The starting design was an 88-residue minibinder that rested one helix and two strands against a cupin from the PVC group.

Target sequence: MSQTYSLIDDAHAQKERFDWGELHWYASGALSAASGLTVGRCILNAKSANPIHYHPNCEEVLHVLSGEIEHYIDGEGWFSMNAGDSITIPVNLKHGARNVGDGDAHLLIAFSSPERQTIGEFE

Starting binder sequence: QRPLTDEEIERLAERMVAYLERQGLLNSPRSLQTRDEVLEQLLDILRHYREMQEQGEPGATYVEISLPYEDDDGEVRIRPVFLDIRLR

Here is the predicted structure of the unmutated complex.
Amino acid sequence: MSQTYSLIDDAHAQKERFDWGELHWYASGALSAASGLTVGRCILNAKSANPIHYHPNCEEVLHVLSGEIEHYIDGEGWFSMNAGDSITIPVNLKHGARNVGDGDAHLLIAFSSPERQTIGEFE
Amino acid sequence: QRPLTDEEIERLAERMVAYLERQGLLNSPRSLQTRDEVLEQLLDILRHYREMQEQGEPGATYVEISLPYEDDDGEVRIRPVFLDIRLR
């Protein structure tokens, strides 16, 4: 029995737009492209930050593709991440990212669920 | 803040769905999720939030839900919606 594969280029990604940037989704349950994962790209506008949040149903890997960011981990504070750096964020741990550079930051993001959930706090 | 009860979770999820309906976000021909599917998502998220409360973790002020829809060109787009989880 063969399984089908899914090929999603960026032009066909499902895109969420925010005042701080964008999320582009390449694999997820909603895309019928993954049964165990969500994978996308976060674009943080210059000098912008996403809200502090956590994922109650999955862990996350965040990898900096380009740009310079600071990453927040609850209980640890903010620290720098540069292109090539990765962090694995466990389920339920509050986190966030802010772009400290003058251009867009691009982050690869992957989650251990096809239906990632997000809960957060407004500033 | 004490953990949400089952009754409070159901009431809050129904209130959130009612809000989404009033905003025209659920019952349009372009919506790609049903009311019941969105309700089940919210119930699941709120049950996870209760688990956090039971562990004594800090509170939260919103739940994010992503609503897929089909645009005029037939492309799937996602509308993020932030829903206040504090009871009134």

The binder's second helix lay across the target's Gln117 and Ile119 and reached its Tyr54, Pro56 and Asn92. The first strand and the preceding loop made backbone hydrogen bonds with target Thr118 and Gly120, while the second strand ran past target Gln14, Glu16 and Phe18.

All structures and effects on binding described here came from computational prediction, not measurement. Each step was compared with the parent, the best design up to that point.

## Step 1: D44T+T61S+F82L

Binder Asp44 had hydrogen-bonded to target Gln117, and binder Thr61 to the backbone of target Gly120 and Phe122. The binder's Phe82 had rested against target Phe18 and Phe122. Replacing all three was computed to be unfavorable, and the parent was kept. The variant could not be placed reliably on the target, leaving the cause open.

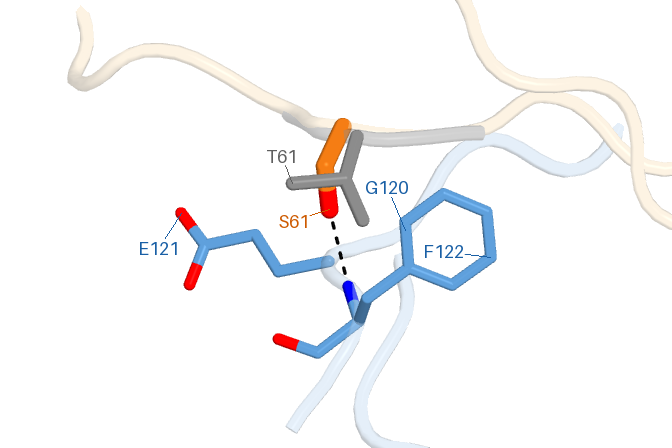
T61S is shown beside target Gly120, Glu121 and Phe122, with the old side chain gray, the new one orange and target residues blue. Only one of the repeated predictions is pictured each time, with dashes for its possible hydrogen bonds; a bond that most other predictions lack is treated as absent in the text.

## Step 2: D44M+Y49N+R77K

These substitutions replaced the binder's Asp44, partner of target Gln117; its Tyr49, which covered target Ile119; and its Arg77, near the like-charged target Arg17. The set was computed to be unfavorable and was dropped. No dependable complex emerged, but losing two helix contacts may have outweighed any benefit from lysine, which retains the positive charge.

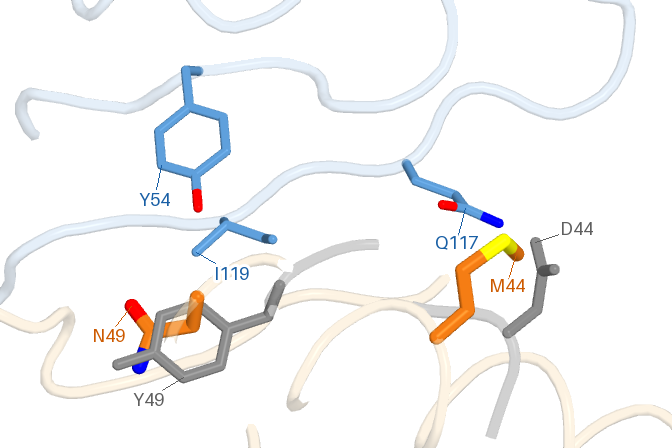
Y49N and D44M are shown with target Tyr54, Gln117 and Ile119.

## Step 3: Y62F+P80L

Binder Tyr62 had lain along target Gly120, Glu121 and Phe122, and binder Pro80 against target Glu16 and Phe18. The pair was computed to be favorable and entered the parent.

Phe62 kept the tyrosine's contacts and added target Pro51, a nonpolar neighbor that plausibly suited a ring without a hydroxyl. Leu80 retained only target Glu16. Elsewhere, binder Ile78 shifted to target Ala30 and Leu31, and binder Glu64 traded its proximity to the acidic target Glu16 for a salt bridge with target Arg116. Neither substitution could be credited alone.

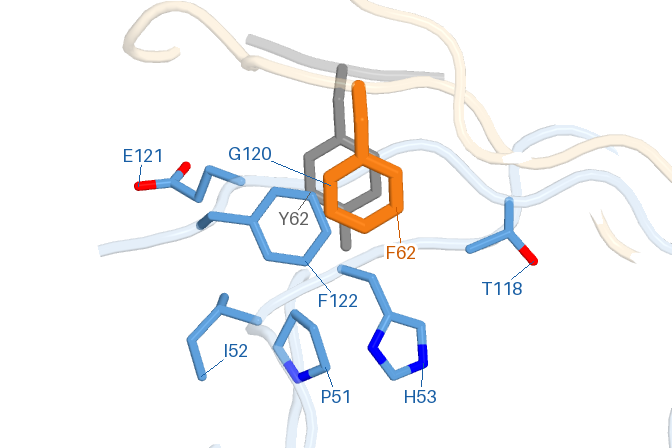
Y62F is shown among target residues including Pro51, Gly120, Glu121 and Phe122.

## Step 4: M52V+R77K+I78T

In the parent, Met52 had contacted target Tyr54 and Asn92, Arg77 had grazed target Gln14, and Ile78 had leaned on target Ala30 and Leu31. Their replacement was computed to be strongly unfavorable, so the parent stood. The binding geometry became uncertain, possibly because two nonpolar contacts were trimmed at once.

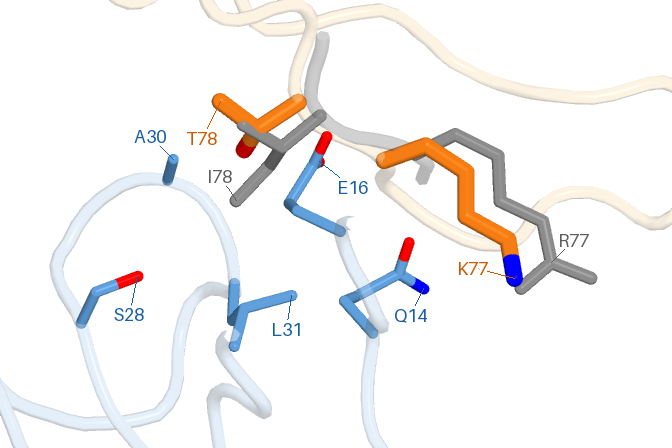
I78T and R77K are overlaid on the parent's pose near target Gln14, Ala30 and Leu31.

## Step 5: I45E+E57I+F62Y

The binder's Ile45 had sat against target Gln117 and Ile119, its Glu57 had formed a salt bridge with target Lys94, and its Phe62 had reached target Pro51. Computed to be strongly unfavorable, the variant was set aside. It gave no trustworthy pose, although placing a carboxylate against target Ile119 and giving up the salt bridge were both plausible costs.

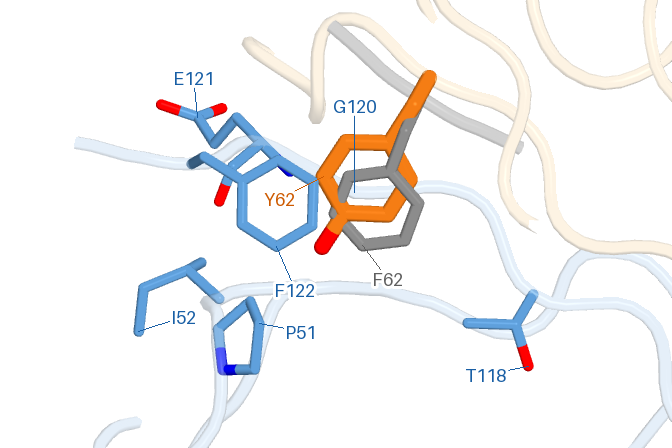
F62Y is overlaid on the parent's pose beside target Pro51, Gly120 and Phe122.

## Step 6: D44S+A60H

Serine replaced binder Asp44, which had bonded to target Gln117, and histidine replaced binder Ala60, a loop residue that had brushed target Ile119, Gly120 and Glu121. The effect was computed to be strongly unfavorable, and neither was kept. With no reliable placement to inspect, crowding by histidine near the paired backbones and serine's shorter reach remained conjectures.

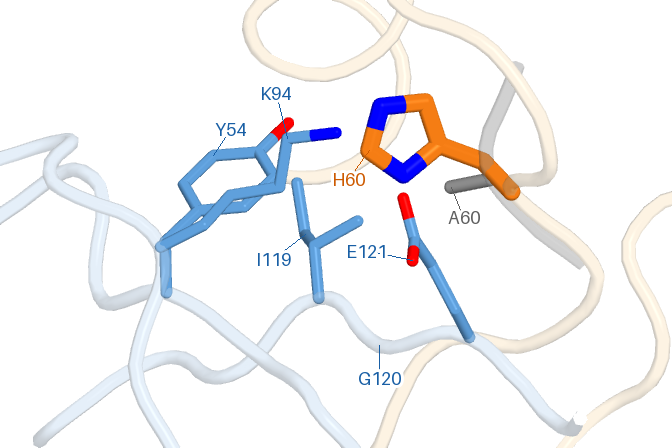
A60H is shown with target Tyr54, Lys94 and Ile119 through Glu121.

## Step 7: D44E+F62Q+I78A

This step altered the binder's Asp44 at target Gln117, its Phe62 at target Pro51 and Phe122, and its Ile78 at target Ala30 and Leu31. It was computed to be strongly unfavorable and left the parent in place. The complex was poorly defined, perhaps because both strands had surrendered nonpolar surface.

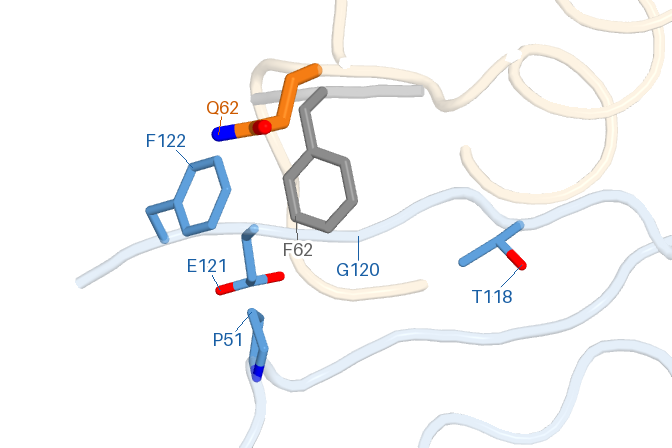
F62Q is overlaid on the parent's pose with target Pro51, Glu121 and Phe122.

## Step 8: F62R+E64A+F82A

Binder Phe62 and Phe82 had shared target Phe122, while binder Glu64 had engaged target Arg116 and Thr118. Exchanging them was computed to be strongly unfavorable, and the variant was discarded. No credible arrangement was found. Removing both rings probably left the target's aromatic patch uncovered, and alanine could not maintain the salt bridge.

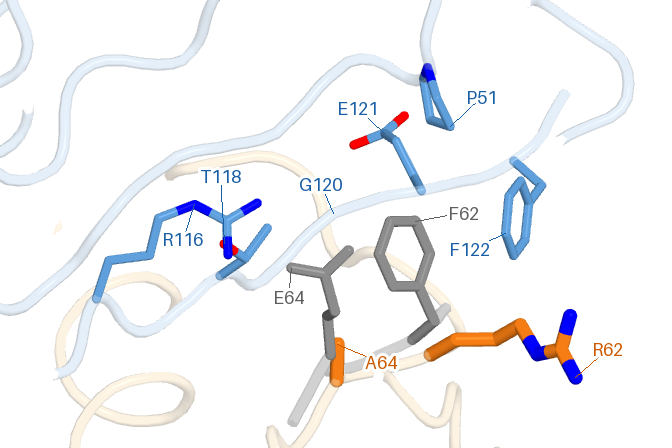
F62R and E64A are overlaid on the parent's pose near target Pro51, Arg116, Thr118 and Phe122.

## Step 9: E75A+I78S+L80P

Along the binder's second strand, Glu75 had lacked a steady partner, Ile78 had touched target Ala30 and Leu31, and Leu80 had met target Glu16. The combination was computed to be favorable and became the parent.

Ala75 also lacked a partner, but Ser78 hydrogen-bonded to target Gln14 and lay against target Glu16, and the restored Pro80 regained target Phe18. Binder Ser66 recovered its bond to target Glu16, and binder Val76 its contact with target Gln14. A small polar residue and proline together apparently seated the strand better, even though binder Glu64 lost its salt bridge and again approached target Glu16.

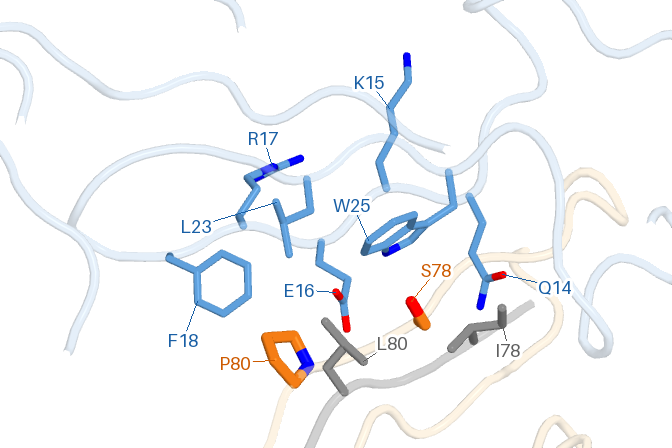
I78S and L80P are shown along target Gln14 through Phe18.

## Step 10: Y49W+F62Y+E64Q

The parent's Tyr49 had covered target Ile119, its Phe62 had touched target Pro51, and its Glu64 had rested on target Thr118 near target Glu16. The set was computed to be roughly neutral and was not adopted.

Trp49 still covered target Ile119, Tyr62 lost target Pro51, and Gln64 kept target Thr118 without the like-charge pairing. A small loss and a small gain may have cancelled, or each substitution may have mattered little.

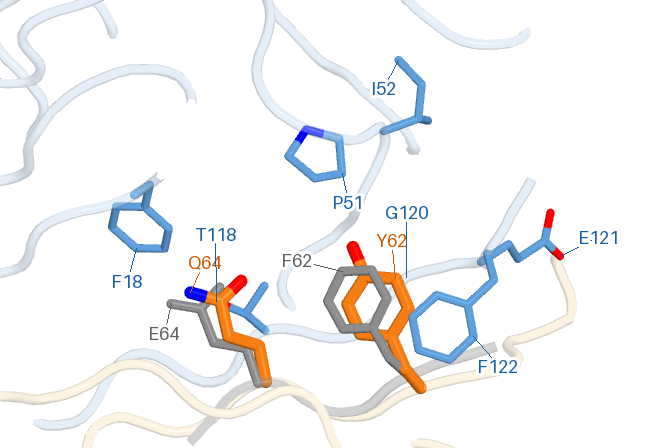
F62Y and E64Q are shown with target Phe18, Pro51, Thr118 and Phe122.

## Step 11: E64M+R77Q

Binder Glu64 had paired its backbone with target Thr118 while holding its charge near target Glu16, and binder Arg77 had only skimmed target Gln14. These substitutions were computed to be favorable and were carried forward.

Met64 preserved the backbone bond and reached target Phe18. Gln77 hydrogen-bonded to the backbone of target Lys15, and binder Ser78 gained a bond to target Glu16. Relief of repulsion, added nonpolar contact and the new bonds could all have contributed.

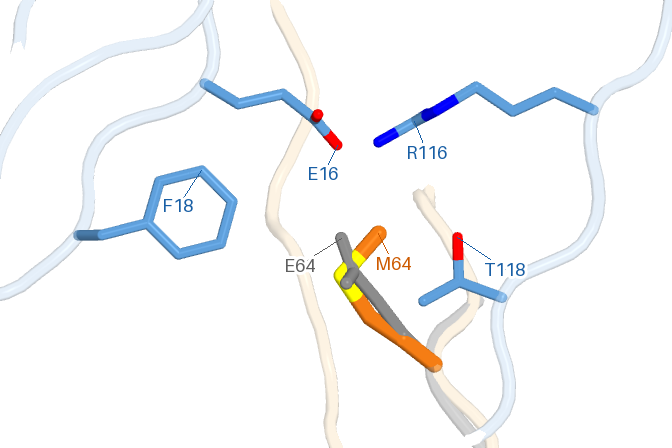
E64M is shown among target Glu16, Phe18, Arg116 and Thr118.

## Step 12: G59M+S66G+V76A

The binder's Gly59 had lain at the fringe of target Lys94 and Glu121, its Ser66 had bonded to target Glu16, and its Val76 had contacted target Gln14. The parent was retained, as the change was computed to be unfavorable.

Met59 stayed peripheral and Ala76 still met target Gln14, but Gly66 had no hydroxyl to offer. Binder Gln77 switched from target Lys15 to Arg17, and binder Ser78 lost its bond to target Gln14, suggesting a loosened polar network.

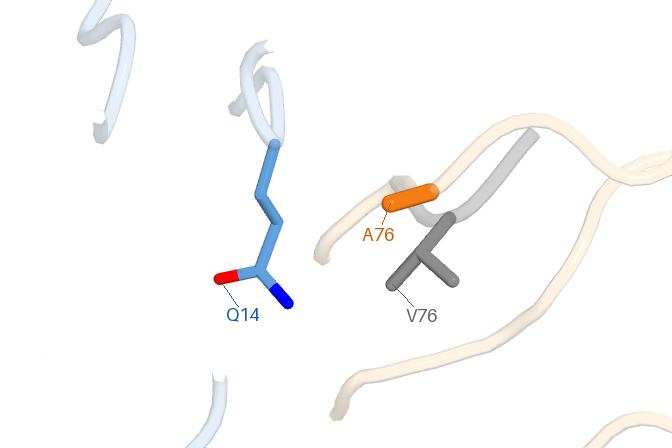
V76A is shown beside target Gln14.

## Step 13: S66T+S78H+R79Y

Binder Ser66 and Ser78 had both bonded to target Glu16, which binder Arg79 scarcely reached. Ser78 had also bonded to the target's Gln14 and Lys15 backbone. The trio was computed to be strongly unfavorable and was dropped.

Thr66 kept its bond, whereas His78 merely leaned on target Gln14 and Tyr79 found no steady partner. Binder Val76 and Gln77 lost their contacts too. The bulkier residues probably pushed the second strand out of place.

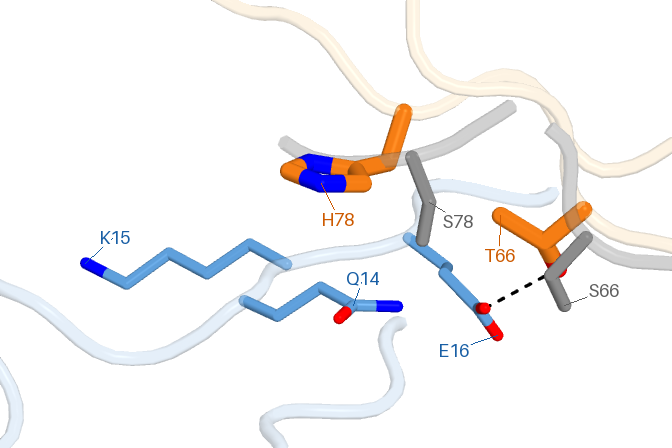
S78H and S66T are shown with target Gln14, Lys15 and Glu16.

## Step 14: H48A+P80M

Binder His48 had touched target Pro56 and bonded to target Gln117, while binder Pro80 had fitted against target Glu16 and Phe18. Computed to be strongly unfavorable, the pair went no further.

Ala48 kept only target Pro56. Met80 added target Leu23, but the binder's Asp44 and Ser66 lost their hydrogen bonds, its Met64 left target Phe18, and its Glu57 neared the like-charged target Asp74. The extra packing seemingly could not offset disruption in both helix and strands.

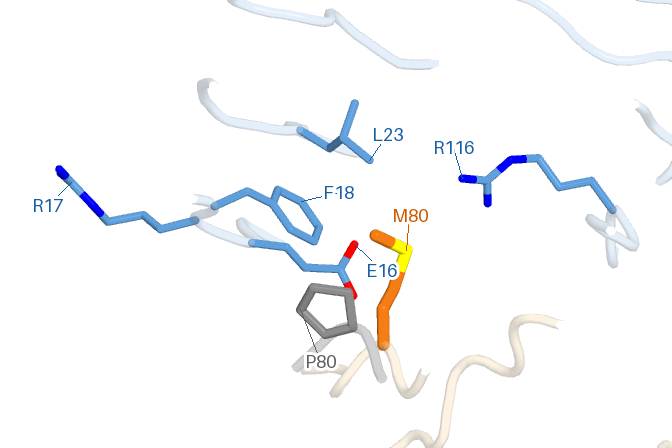
P80M is shown among target residues including Glu16, Phe18 and Leu23.

## Step 15: D44L+V63I

Binder Asp44 had hydrogen-bonded to target Gln117, and binder Val63 had made only glancing contact with target Thr118 and Ile119. The more hydrophobic pair was computed to be unfavorable, and the parent stood. Ile63 settled against target Ile119, but Leu44 hardly engaged target Gln117. The lost bond was likely worth more than the added packing.

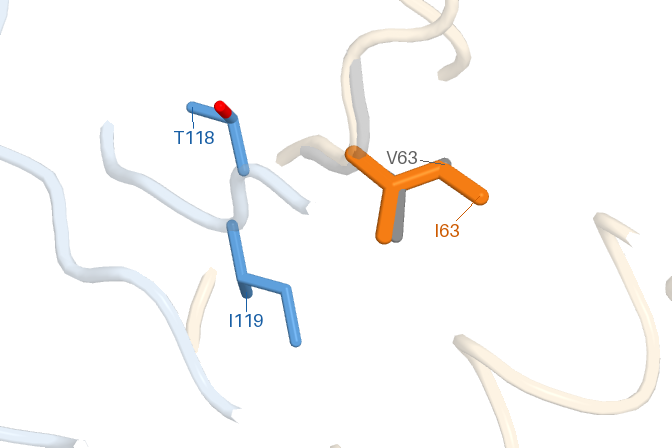
V63I is shown beside target Thr118 and Ile119.

## Step 16: M64Q+Q77M

The binder's Met64 had spanned target Phe18 and Thr118, and its Gln77 had bonded to the backbone of target Lys15. Swapping them was computed to be unfavorable and was not retained. Gln64 lost target Phe18, while Met77 touched target Lys15 without a hydrogen bond. Since composition was unchanged, the result suggested that each side chain had suited its original neighbor.

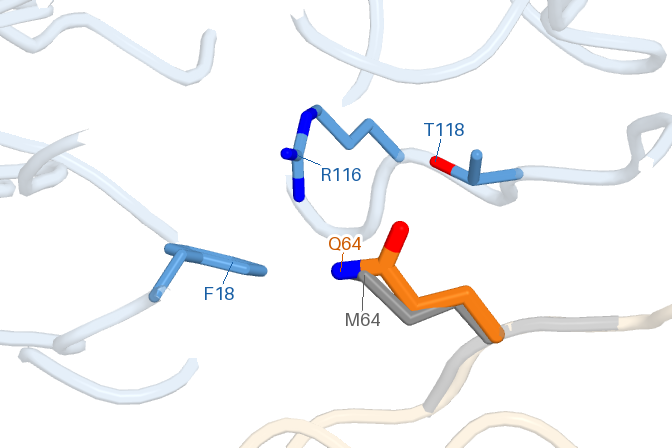
M64Q is shown with target Phe18, Arg116 and Thr118.

## Step 17: Y49F+F62H+P80R

In the parent, Tyr49 had met target Ile119, Phe62 had met target Pro51 and Phe122, and Pro80 had met target Glu16 and Phe18. This variant was computed to be strongly unfavorable and was set aside. Its position on the target was unresolved, though a polar ring at binder position 62 and a long, charged side chain at 80 were plausible liabilities.

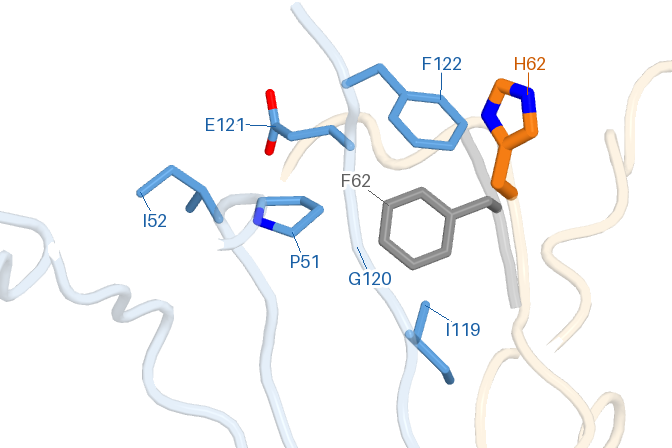
F62H is overlaid on the parent's pose near target Pro51, Gly120 and Phe122.

## Step 18: E57Q+A75I+F82Y

Neither Glu57 nor Ala75 of the parent had held a steady target contact, while its Phe82 had rested on target Phe18 and Phe122. Together the substitutions were computed to be favorable, and all were kept.

Gln57 remained free and Ile75 reached target His12. Tyr82 preserved both aromatic contacts, added target Pro51 and hydrogen-bonded to target Trp20. The gain probably came from extending the interface without disturbing it.

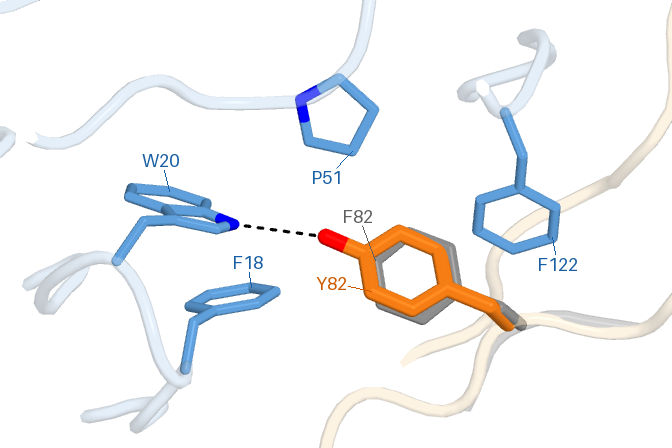
F82Y is shown among target Phe18, Trp20, Pro51 and Phe122.

## The resulting design

The design from step 18 was the best overall and was computed to be far more favorable than the start, from which it differed by E57Q+Y62F+E64M+E75I+R77Q+I78S+F82Y.

Final binder sequence: QRPLTDEEIERLAERMVAYLERQGLLNSPRSLQTRDEVLEQLLDILRHYREMQEQGQPGATFVMISLPYEDDDGIVQSRPVYLDIRLR

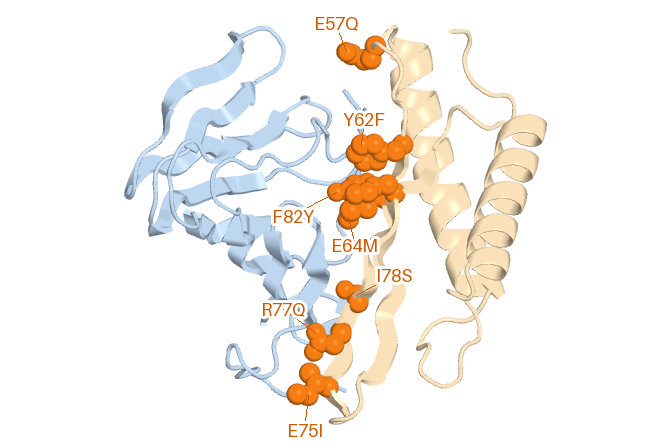
The whole final complex is shown with the target pale blue, the binder pale orange and side chains that differ from the start as orange spheres.

Because substitutions always came in groups, preferences at single positions remained inferences. The predictions favored a binder that paired its backbone with target Lys15, Thr118 and Gly120 and covered the nonpolar patch of target Phe18, Pro51 and Phe122. That cover came from the binder's aromatic Phe62, flexible and uncharged Met64, compact Pro80, and Tyr82, whose hydroxyl could also reach target Trp20.

At the target's polar sites, the predictions favored hydrogen-bonding side chains: small serines at binder positions 66 and 78 for target Glu16 and Gln14, glutamine at 77 for the target Lys15 backbone, and binder Asp44 and His48 for target Gln117. The binder's Ile45, Tyr49, Met52, Ile75 and Val76 supplied the surrounding packing. The predictions disfavored combinations that removed the large rings at binder positions 62 or 82, charged position 45, replaced Asp44 or His48, or put histidine at 78 or methionine or arginine at 80. Added bulk was favored mainly where it left the existing hydrogen bonds intact.